The target is DNA binding protein VP5 from Gokushovirinae environmental samples, possibly one domain of it: MAKFVICSVMDNAVAAFMQPFFAKSVGEARRSFRDAVGDPKMEFNKHPEDYHLYQFGTWDDIGRFDLLAEPEKLASATDYSDVT
The starting binder is an antibody Fv, heavy chain then light, with each chain numbered sequentially from its own first residue: VH: QVQLVQSGAEVKKPGASVKVSCKASGYTFTNYVISWVRQAPGQGIEWMGWIVPYYGRTNYAQKVQGRVTMTTDRSTSTAYMDLRSLRSDDTAVYYCARDGRDLQNFLSDRHEMEVWGQGTTVTVSS VL: DVVMTQSPLSLPVTLGQPASISCRSSQSFVKKSGGRLLNWFQQRPGQSPRRLIYKVSHRASGVPDRFSGSGSGTDFTLKISRVEAEDVGFYYCMQEFRIPETFGGGTKVEIK

The two are predicted to dock like this:
Amino acid sequence: MAKFVICSVMDNAVAAFMQPFFAKSVGEARRSFRDAVGDPKMEFNKHPEDYHLYQFGTWDDIGRFDLLAEPEKLASATDYSDVT
Amino acid sequence: QVQLVQSGAEVKKPGASVKVSCKASGYTFTNYVISWVRQAPGQGIEWMGWIVPYYGRTNYAQKVQGRVTMTTDRSTSTAYMDLRSLRSDDTAVYYCARDGRDLQNFLSDRHEMEVWGQGTTVTVSS
Amino acid sequence: DVVMTQSPLSLPVTLGQPASISCRSSQSFVKKSGGRLLNWFQQRPGQSPRRLIYKVSHRASGVPDRFSGSGSGTDFTLKISRVEAEDVGFYYCMQEFRIPETFGGGTKVEIK
């Protein structure tokens, strides 16, 4: 049975989540977000104060969604920003 | 099929301007950065800058800062590089390339950009 | 600017033998994000460049597994495990750690 985390990035400038995505783990989601913040071509890099990674729950390969009562913040883009 | 098709060769005099076009097809144009590089005859590759079409945000190489303008037309999926005040040392093949990752899907950062335009030869003769 | 120095400048090789190209950066960049944006490009005679390797060691789509990348700090390497005739051309490293993005001077691979 494969289990995935359901994630999205909050864009505070528009007060909305970006398109959700599945990751194999919270660790994968954090690493991918961290890598994207380091990318000068990404808005996460240019406006890190606006972007925050959240988990919404899990999904598994038998079709079960197990959602959190509230989205859980996993990271802020400012956690990985090189702006000092 | 992802494809970048550039405008044809140009011959210019010093002090003139050139505008090279790069028409994209086969993907969502606004989701990827377009980078511009050039290659002088018998020399290596020099980065000129990039544009983020979704935002219109640009970064230019210092050597061409003030002489270059990169723009896009989202309705035609076309990027443009306008180089002004041409010198003989601007003689090169100019390339556009789809660069980076899908900016709307950062988990797919493992998908590598592999598409370059065919190149546009610009000759500046004094 | 980050200077990328390639060696050798010219690399004559025998078909079926390995080849190794070195790229050294003038600065070591450890971003807070941890990303390593070092790429390798191939330019065959008369063609546009194509990306072979990104993020130091990841092969681009459609690139044969005889190409591999490695390295850390300031030292990076592109290897071809068995050179084929179609591998003739120029090879460039490029860093995206800092703006401006900068390329190495290139390495010409040719068959002896």
């Amino acid at each position: 049975m494969a289990k995935f985390v359901i994630c999205s990035v909050m864009d505070n400038a528009v007060a909305a989540f970006m398109q959700p995505f599945f990751a194999k783990s919270v660790g994968e989601a954090r690493r991918s977000f961290r890598d994207a913040v380091g990318d000068p071509k990404m808005e996460f890099n240019k406006h890190p104060e606006d972007y925050h990674l959240y988990q919404f729950g899990t999904w598994d390969d038998i079709g079960r969604f197990d959602l959190l009562a509230e989205p859980e913040k996993l990271a802020s883009a400012t956690d990985y920003s090189d702006v000092t | 099929q992802v494809q970048l098709v550039q405008s044809g060769a140009e011959v210019k005099k010093p002090g003139a301007s050139v505008k090279v076009s790069c028409k994209a097809s086969g993907y969502t144009f606004t989701n990827y950065v377009i980078s511009w590089v050039r290659q002088a005859p018998g020399q290596g590759i020099e980065w000129m800058g990039w544009i983020v079409p979704y935002y219109g945000r640009t970064n230019y190489a210092q050597k061409v800062q003030g002489r270059v303008t990169m723009t896009t037309d989202r309705s035609t999926s076309t990027a443009y590089m306008d180089l002004r005040s041409l010198r003989s040392d601007d003689t090169a093949v100019y390339y556009c390339a789809r660069d980076g990752r899908d900016l709307q899907n950062f988990l797919s950062d493992r998908h590598e950009m592999e598409v370059w335009g065919q190149g546009t030869t610009v000759t500046v003769s004094s | 600017d980050v200077v990328m120095t390639q060696s050798p400048l010219s690399l004559p090789v025998t078909l079926g033998q390995p080849a190794s190209i070195s790229c050294r950066s003038s600065q070591s960049f450890v971003k807070k994000s941890g990303g390593r944006l070092l790429n390798w490009f191939q330019q065959r005679p008369g063609q546009s460049p194509r990306r072979l390797i990104y993020k130091v060691s990841h092969r681009a789509s459609g690139v044969p597994d005889r190409f591999s990348g490695s390295g850390s700090g300031t030292d990076f390497t592109l290897k071809i495990s068995r050179v084929e005739a179609e591998d003739v051309g120029f090879y460039y490293c490029m860093q995206e750690f800092r703006i401006p993005e900068t390329f190495g001077g290139g390495t010409k691979v040719e068959i002896k």
The structures are computed models, and every effect described here is read from a structure prediction model's view of the interface, with no experiment behind it.

The first round changes one light-chain residue, in CDR-L3. As a variant of the starting design, light Glu96Lys is predicted to be a weaker binder of the target. Glu96 forms a salt bridge with the target's Lys41. The model cannot place the mutant's side chain reliably, but lysine reverses the charge, so the likely problem is repulsion where there was attraction. The starting design remains the current lead.

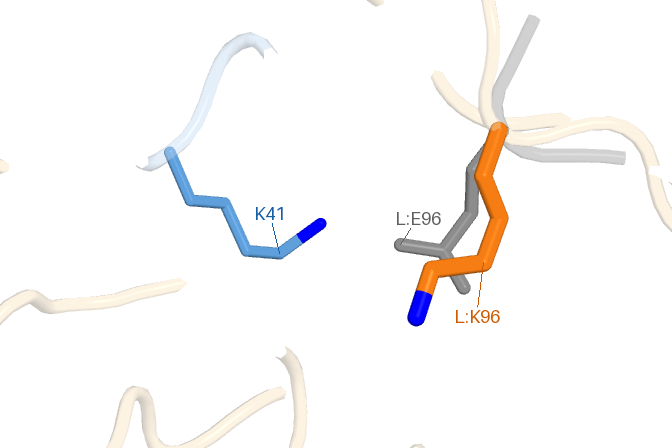
Light Glu96Lys beside the target's Lys41, with the old side chain in gray, the new one in orange and the target in blue. Dashes in these pictures mark polar contacts in a single prediction; some don't hold up in repeat predictions, and the text doesn't count them.

The second round pairs heavy Val33Pro in CDR-H1 with heavy Asp109Tyr in CDR-H3. Should the binder carry both, its affinity for the target is predicted to hold about steady, and the lead is unchanged. Val33 rests against the target's Lys41, and Pro33 does the same, probably because both are compact and nonpolar. Asp109 has no steady partner, and Tyr109 only grazes the target's Glu28. Light Glu96 loses its salt bridge with Lys41 in this model, yet the prediction hardly moves.

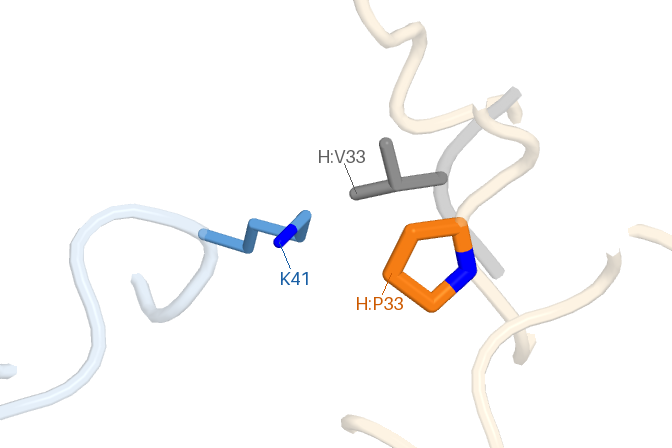
Heavy Val33Pro next to the target's Lys41.

Next come heavy Tyr55Arg in CDR-H2 and heavy Arg101Trp in CDR-H3. Following these mutations, the binder is predicted to bind the target about as strongly as before, so neither is carried forward. Tyr55 lies against the target's Glu43; Arg55 keeps that contact and adds salt bridges with Asp11, Glu43 and Asp50. Arg101 gives up its salt bridges with the target's Asp35 and Asp39, while Trp101 packs across Asp35, Ala36, Asp39 and Met42. The binder also shifts on the target, so charge gained at one position may offset charge lost at the other.

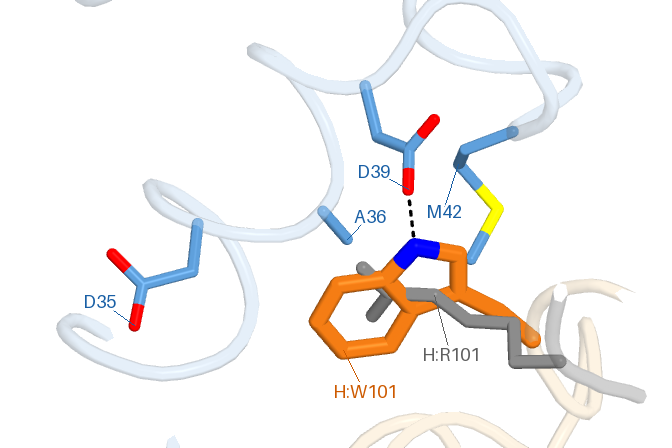
Heavy Arg101Trp with the target's Asp35, Ala36, Asp39 and Met42.

This round combines heavy Phe106Gly and heavy Leu107Tyr, neighbors in CDR-H3, with light Lys31Arg in CDR-L1. The triple variant's affinity for the target is predicted to decrease greatly, and the lead stays put. Phe106 fills a greasy patch formed by the target's Val9, Phe21, Ser32, Phe33, Ala36 and Phe44, and Leu107 covers Phe21 and Ser32. The model gives no trustworthy placement for the replacements. Glycine has no side chain to fill that patch, which probably contributes, but the three mutations cannot be separated.

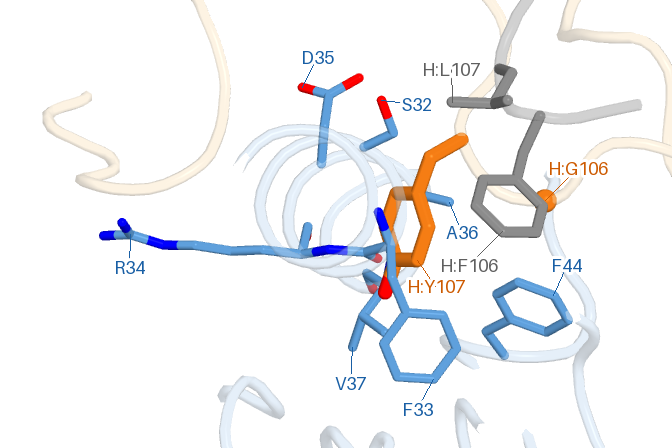
Heavy Phe106Gly and Leu107Tyr, laid onto the earlier design's pose, near the target's Ser32, Phe33, Arg34, Asp35, Ala36, Val37 and Phe44.

Heavy Arg57Phe in CDR-H2 now joins light Gly34Met in CDR-L1. As a variant of the current lead, this pair is predicted to be a weaker binder of the target, and it is set aside. Arg57 forms a salt bridge with the target's Glu43 and hydrogen bonds to the backbone of Pro40 and Lys41. Phenylalanine can supply neither the charge nor those hydrogen bonds, a plausible reason for the loss. Gly34 merely brushes the target's Arg34, and the model is unsure where either new side chain goes, so Met34 may share the blame.

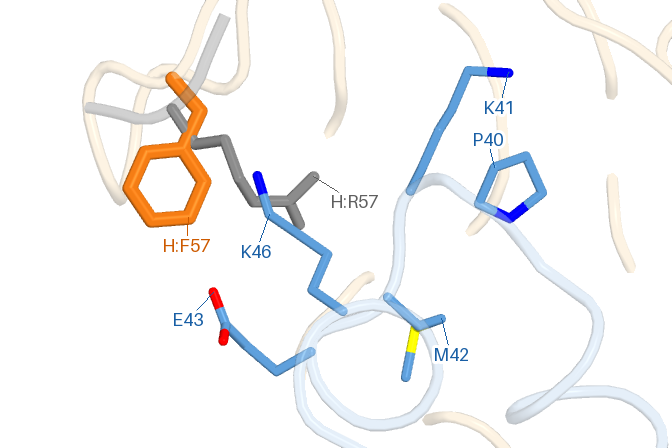
Heavy Arg57Phe near the target's Pro40, Lys41, Met42, Glu43 and Lys46.

The sixth round returns to the greasy patch with a single mutation, heavy Phe106Leu. Should the binder carry it, its affinity for the target is predicted to hold about steady, with no change of lead. Leu106 still packs on the target's Phe21, Phe33 and Phe44, though it reaches fewer residues than Phe106 did. Neighboring Leu107 picks up Ala23 and Glu28. Leucine is smaller but still hydrophobic, which may be enough here.

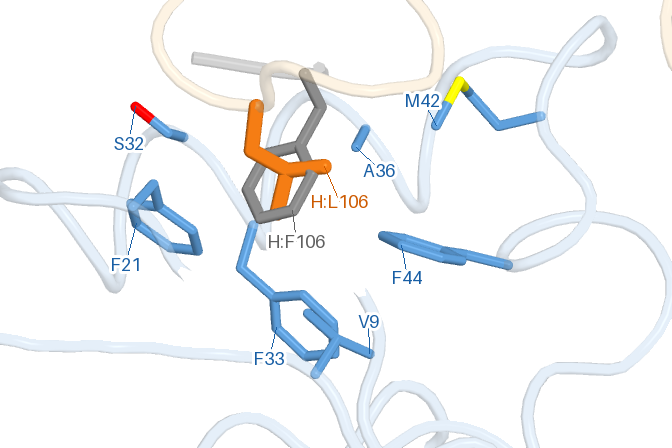
Heavy Phe106Leu among the target's Val9, Phe21, Ser32, Phe33, Ala36, Met42 and Phe44.

Heavy Phe106Pro is then tried alongside light Glu101Tyr in CDR-L3. Following these mutations, the binder is predicted to bind the target more strongly, and the pair becomes the current lead. Pro106 keeps contact with the target's Phe21 and Phe44 only, while Leu107 again extends to Ala23 and Glu28. At light 101, a salt bridge with Lys41 gives way to a hydrogen bond and packing against the same lysine. Tyrosine's mix of polar and aromatic character suits that role, but the gain belongs to the pair.

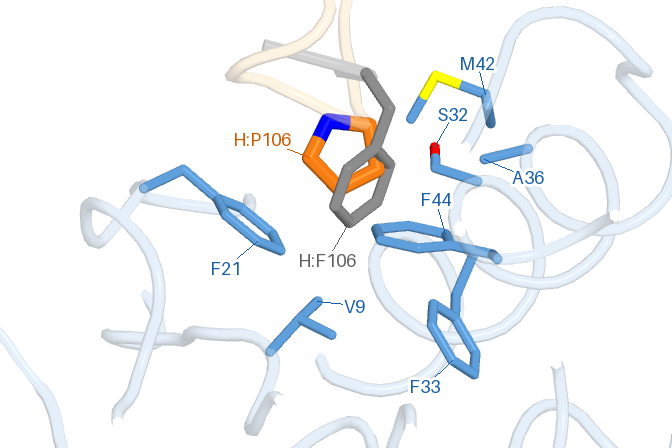
Heavy Phe106Pro with the target's Val9, Phe21, Ser32, Phe33, Ala36, Met42 and Phe44.

Three light-chain mutations go onto that lead: Gly34Lys in CDR-L1, and Arg98Pro and Ile99Glu in CDR-L3. The variant's affinity for the target is predicted to increase, and all three are carried forward. The contacts do not readily explain this. Lys34 and Pro98 have no steady partner, Glu99 sits only at the edge of the target's Pro40 and Lys41 where Ile99 had packed on Pro40, and light Glu96 loses its salt bridge with Lys41. Added negative charge near that lysine may help, though no single mutation can be credited.

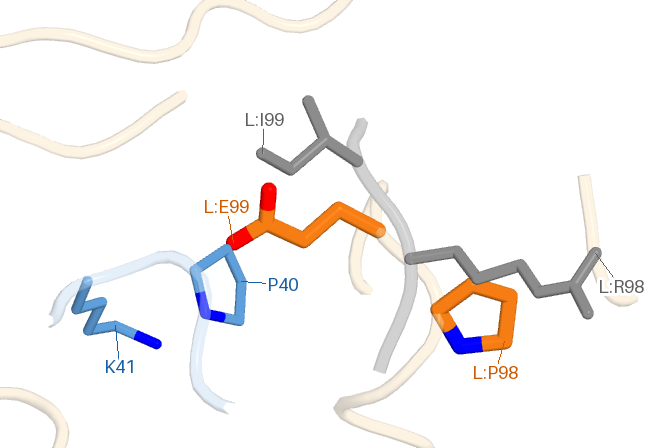
Light Ile99Glu and Arg98Pro near the target's Pro40 and Lys41.

Light Leu38Phe, at the end of CDR-L1, comes next. As a variant of the current lead, it is predicted to be about as effective a binder of the target, so Leu38 stays. Neither side chain has a steady target contact, which fits the flat result. The salt bridge between light Glu96 and the target's Lys41 reappears, without a noticeable benefit.

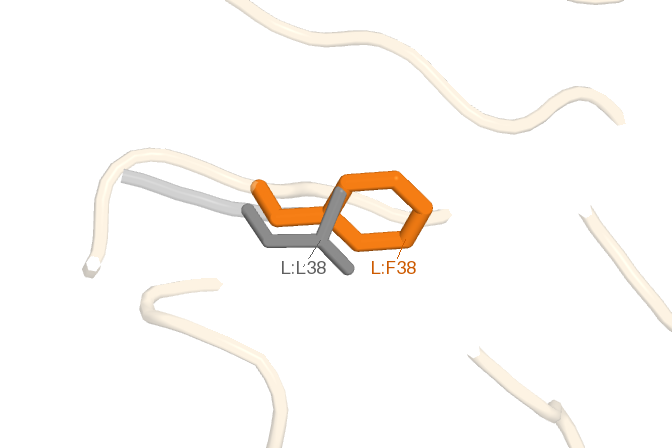
Light Leu38Phe, with no target residue close enough to be drawn.

The tenth round reverses one earlier change, light Lys34Gly. Should the binder carry it, its affinity for the target is predicted to rise, and glycine goes back into the lead. Lys34 had no steady contact to lose, and Gly34 just grazes the target's Asp35. Nearby, light Lys31 regains a hydrogen bond to the backbone of Gly38, and light Ser33 now packs on Val83. Those neighboring contacts may account for part of the gain.

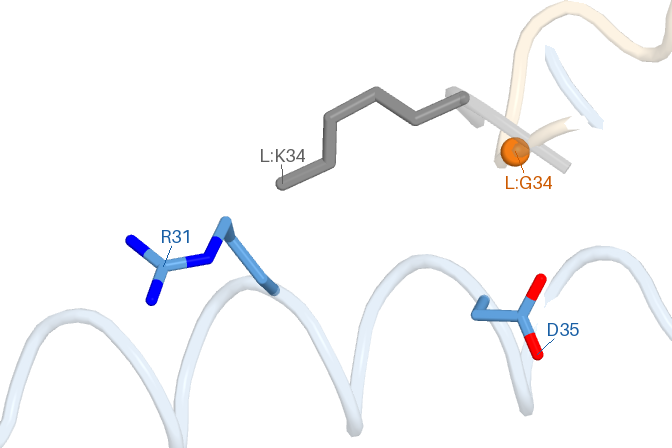
Light Lys34Gly near the target's Arg31 and Asp35.

Heavy Tyr55Phe in CDR-H2 is now paired with heavy Gly100Ile in CDR-H3. Following these mutations, the binder is predicted to bind the target far more weakly, and the lead does not change. Tyr55 packs on the target's Glu43, while Gly100 sits at the margin of Lys41. Neither replacement is placed with confidence. Phe55 loses only a hydroxyl, so the bulk of Ile100 is a suspect, but the pair does not settle it.

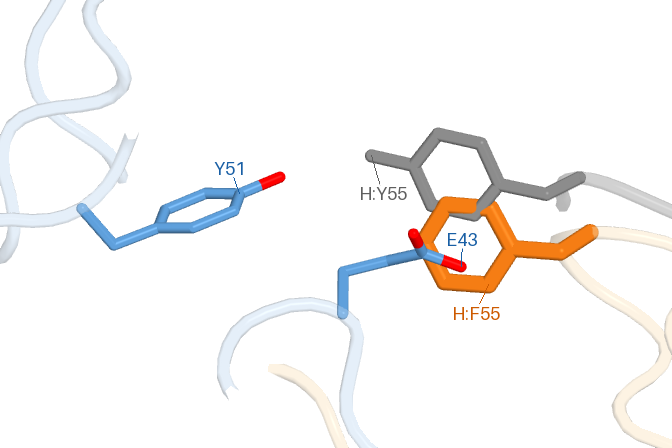
Heavy Tyr55Phe beside the target's Glu43 and Tyr51.

Heavy Tyr55Val is tested with heavy His111Gln in CDR-H3 and light Gly34Lys in CDR-L1. The triple variant's affinity for the target is predicted to decrease, and none of the three is kept. Val55 still packs on the target's Glu43, but it is smaller than tyrosine and has no polar group, which may weaken that contact. Position 111 touches nothing steadily either way. With Lys34, the light Lys31 hydrogen bond to Gly38 and the Ser33 packing on Val83 disappear, so the cause remains shared.

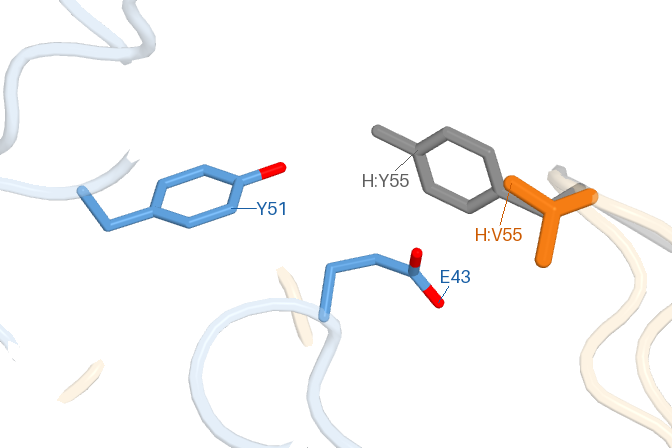
Heavy Tyr55Val beside the target's Glu43 and Tyr51.

Heavy Gln104Asn in CDR-H3 is combined with the same light Gly34Lys. As a variant of the current lead, the pair is predicted to be about equally effective against the target, and the lead is retained. Gln104 and Asn104 both make only marginal contact with the target's Met18 and Gln19, as might be expected of two similar polar side chains. The light Lys31 and Ser33 contacts are lost again, this time at no clear cost, so they look helpful rather than essential.

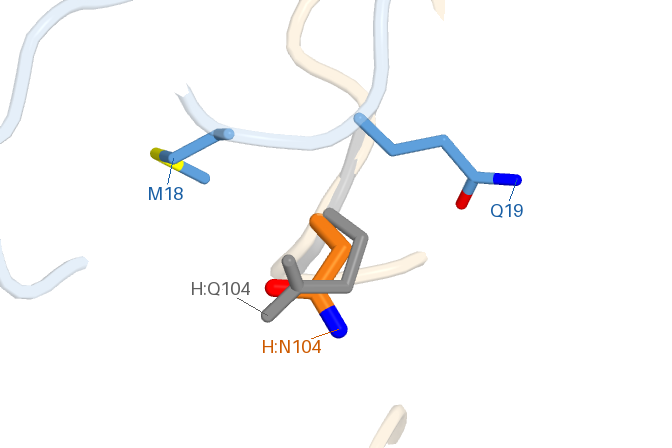
Heavy Gln104Asn near the target's Met18 and Gln19.

Three heavy-chain mutations follow: Tyr55Ile in CDR-H2, and Leu103Ile and Leu107Lys in CDR-H3. Should the binder carry all three, its affinity for the target is predicted to fall sharply, and the lead stands. Leu103 packs on the target's Lys41 and Met42, and Leu107 on Phe21, Ala23 and Glu28. The new side chains have no dependable placement. Putting a charged lysine against Phe21 and Ala23 is a likely cost, but its share cannot be isolated.

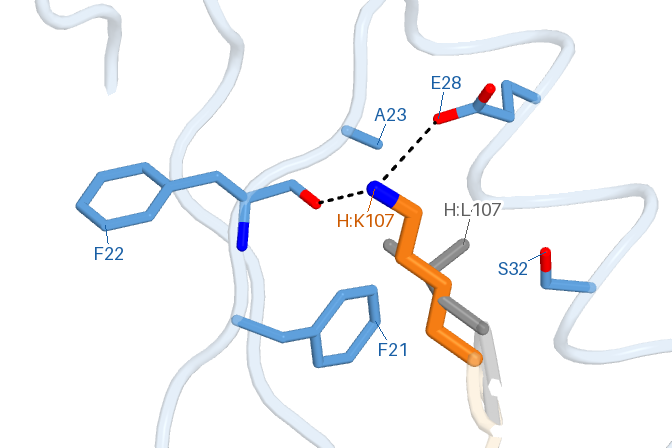
Heavy Leu107Lys near the target's Phe21, Phe22, Ala23, Glu28 and Ser32.

Heavy Asp99Glu in CDR-H3 is then joined by light Gly34Lys. Following these mutations, the binder is predicted to bind the target far more weakly, so Asp99 and Gly34 remain. Glu99 keeps the salt bridge with the target's Lys41, so loss of charge is not the explanation. The longer acid does come close to the target's Asp39, and like charges repel, which may contribute. Light Tyr101 also loses its hydrogen bond to Lys41. The contacts alone hardly account for so large a drop.

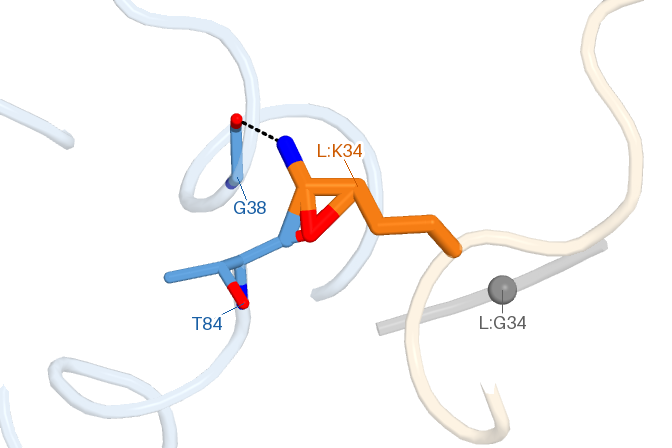
Light Gly34Lys near the target's Gly38 and Thr84, with the old binder laid onto the new pose.

The next round pairs heavy Gly100Val with heavy Arg110Ser, both in CDR-H3. The double variant's affinity for the target is predicted to decrease greatly, and the lead is kept. Arg110 forms a salt bridge with the target's Asp35, hydrogen bonds to that residue's backbone and packs on Asp39. Ser110 has no steady contact, and serine carries no charge to replace the salt bridge, a probable part of the loss. Val100 may add to it.

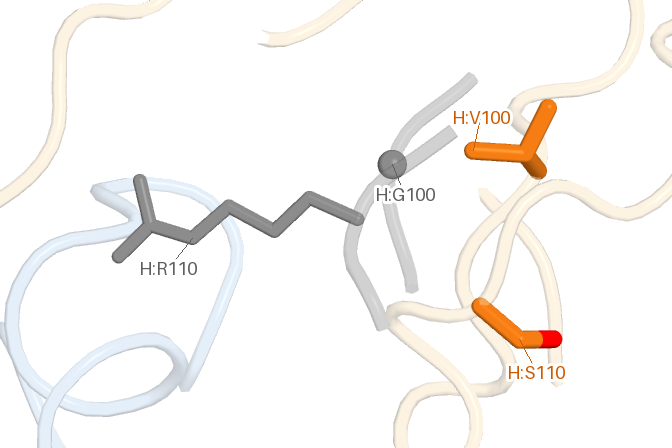
Heavy Arg110Ser and Gly100Val, with the old binder laid onto the new pose and no target residue close enough to be drawn.

The best design overall is therefore the lead set by light Lys34Gly. It differs from the start by heavy Phe106Pro and light Arg98Pro, Ile99Glu and Glu101Tyr, and it is predicted to bind far more strongly than the start, with moderate confidence in the modelled interface: VH: QVQLVQSGAEVKKPGASVKVSCKASGYTFTNYVISWVRQAPGQGIEWMGWIVPYYGRTNYAQKVQGRVTMTTDRSTSTAYMDLRSLRSDDTAVYYCARDGRDLQNPLSDRHEMEVWGQGTTVTVSS VL: DVVMTQSPLSLPVTLGQPASISCRSSQSFVKKSGGRLLNWFQQRPGQSPRRLIYKVSHRASGVPDRFSGSGSGTDFTLKISRVEAEDVGFYYCMQEFPEPYTFGGGTKVEIK

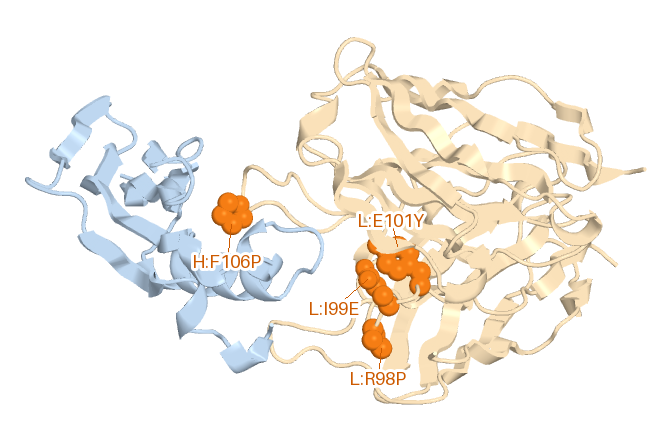
The whole final complex, with the target in pale blue, the binder in pale orange and the side chains that differ from the start as orange spheres.

What the predictions favor is a binder that matches charge around a greasy center. The target's Lys41 wants acidic or polar partners: heavy Asp99 and light Tyr101 serve it in the final design, and a lysine at light 96 is disfavored. That does not make the Glu96 salt bridge indispensable, since it comes and goes without tracking the outcome. On the other side, the target's Asp35, Asp39 and Glu43 suit arginines at heavy 57, 101 and 110. Replacing Arg57 or Arg110 accompanies a loss, though always with a second mutation, while Trp101 is tolerated alongside Arg55.

The target's Phe21 and Phe44 want a nonpolar side chain at heavy 106. Leucine does about as well as phenylalanine, and proline belongs to a winning pair; glycine appears only in a much weaker triple. Heavy Leu107 is best left hydrophobic, with the caution that tyrosine and lysine there were tried only in combinations. Heavy Tyr55 is a sound default against Glu43: arginine holds level in its pair, while phenylalanine, valine and isoleucine all appear in weaker combinations.

Small residues look safest at heavy 100, where isoleucine and valine each accompany a large loss, and at light 34, where glycine beats lysine in the one direct comparison, although lysine is harmless beside Asn104. Light Pro98 and Glu99 are worth keeping together, since their separate effects are unknown. The main things to avoid are positive charge facing Lys41, lost arginines near the acidic residues, and polar or missing side chains over the greasy patch.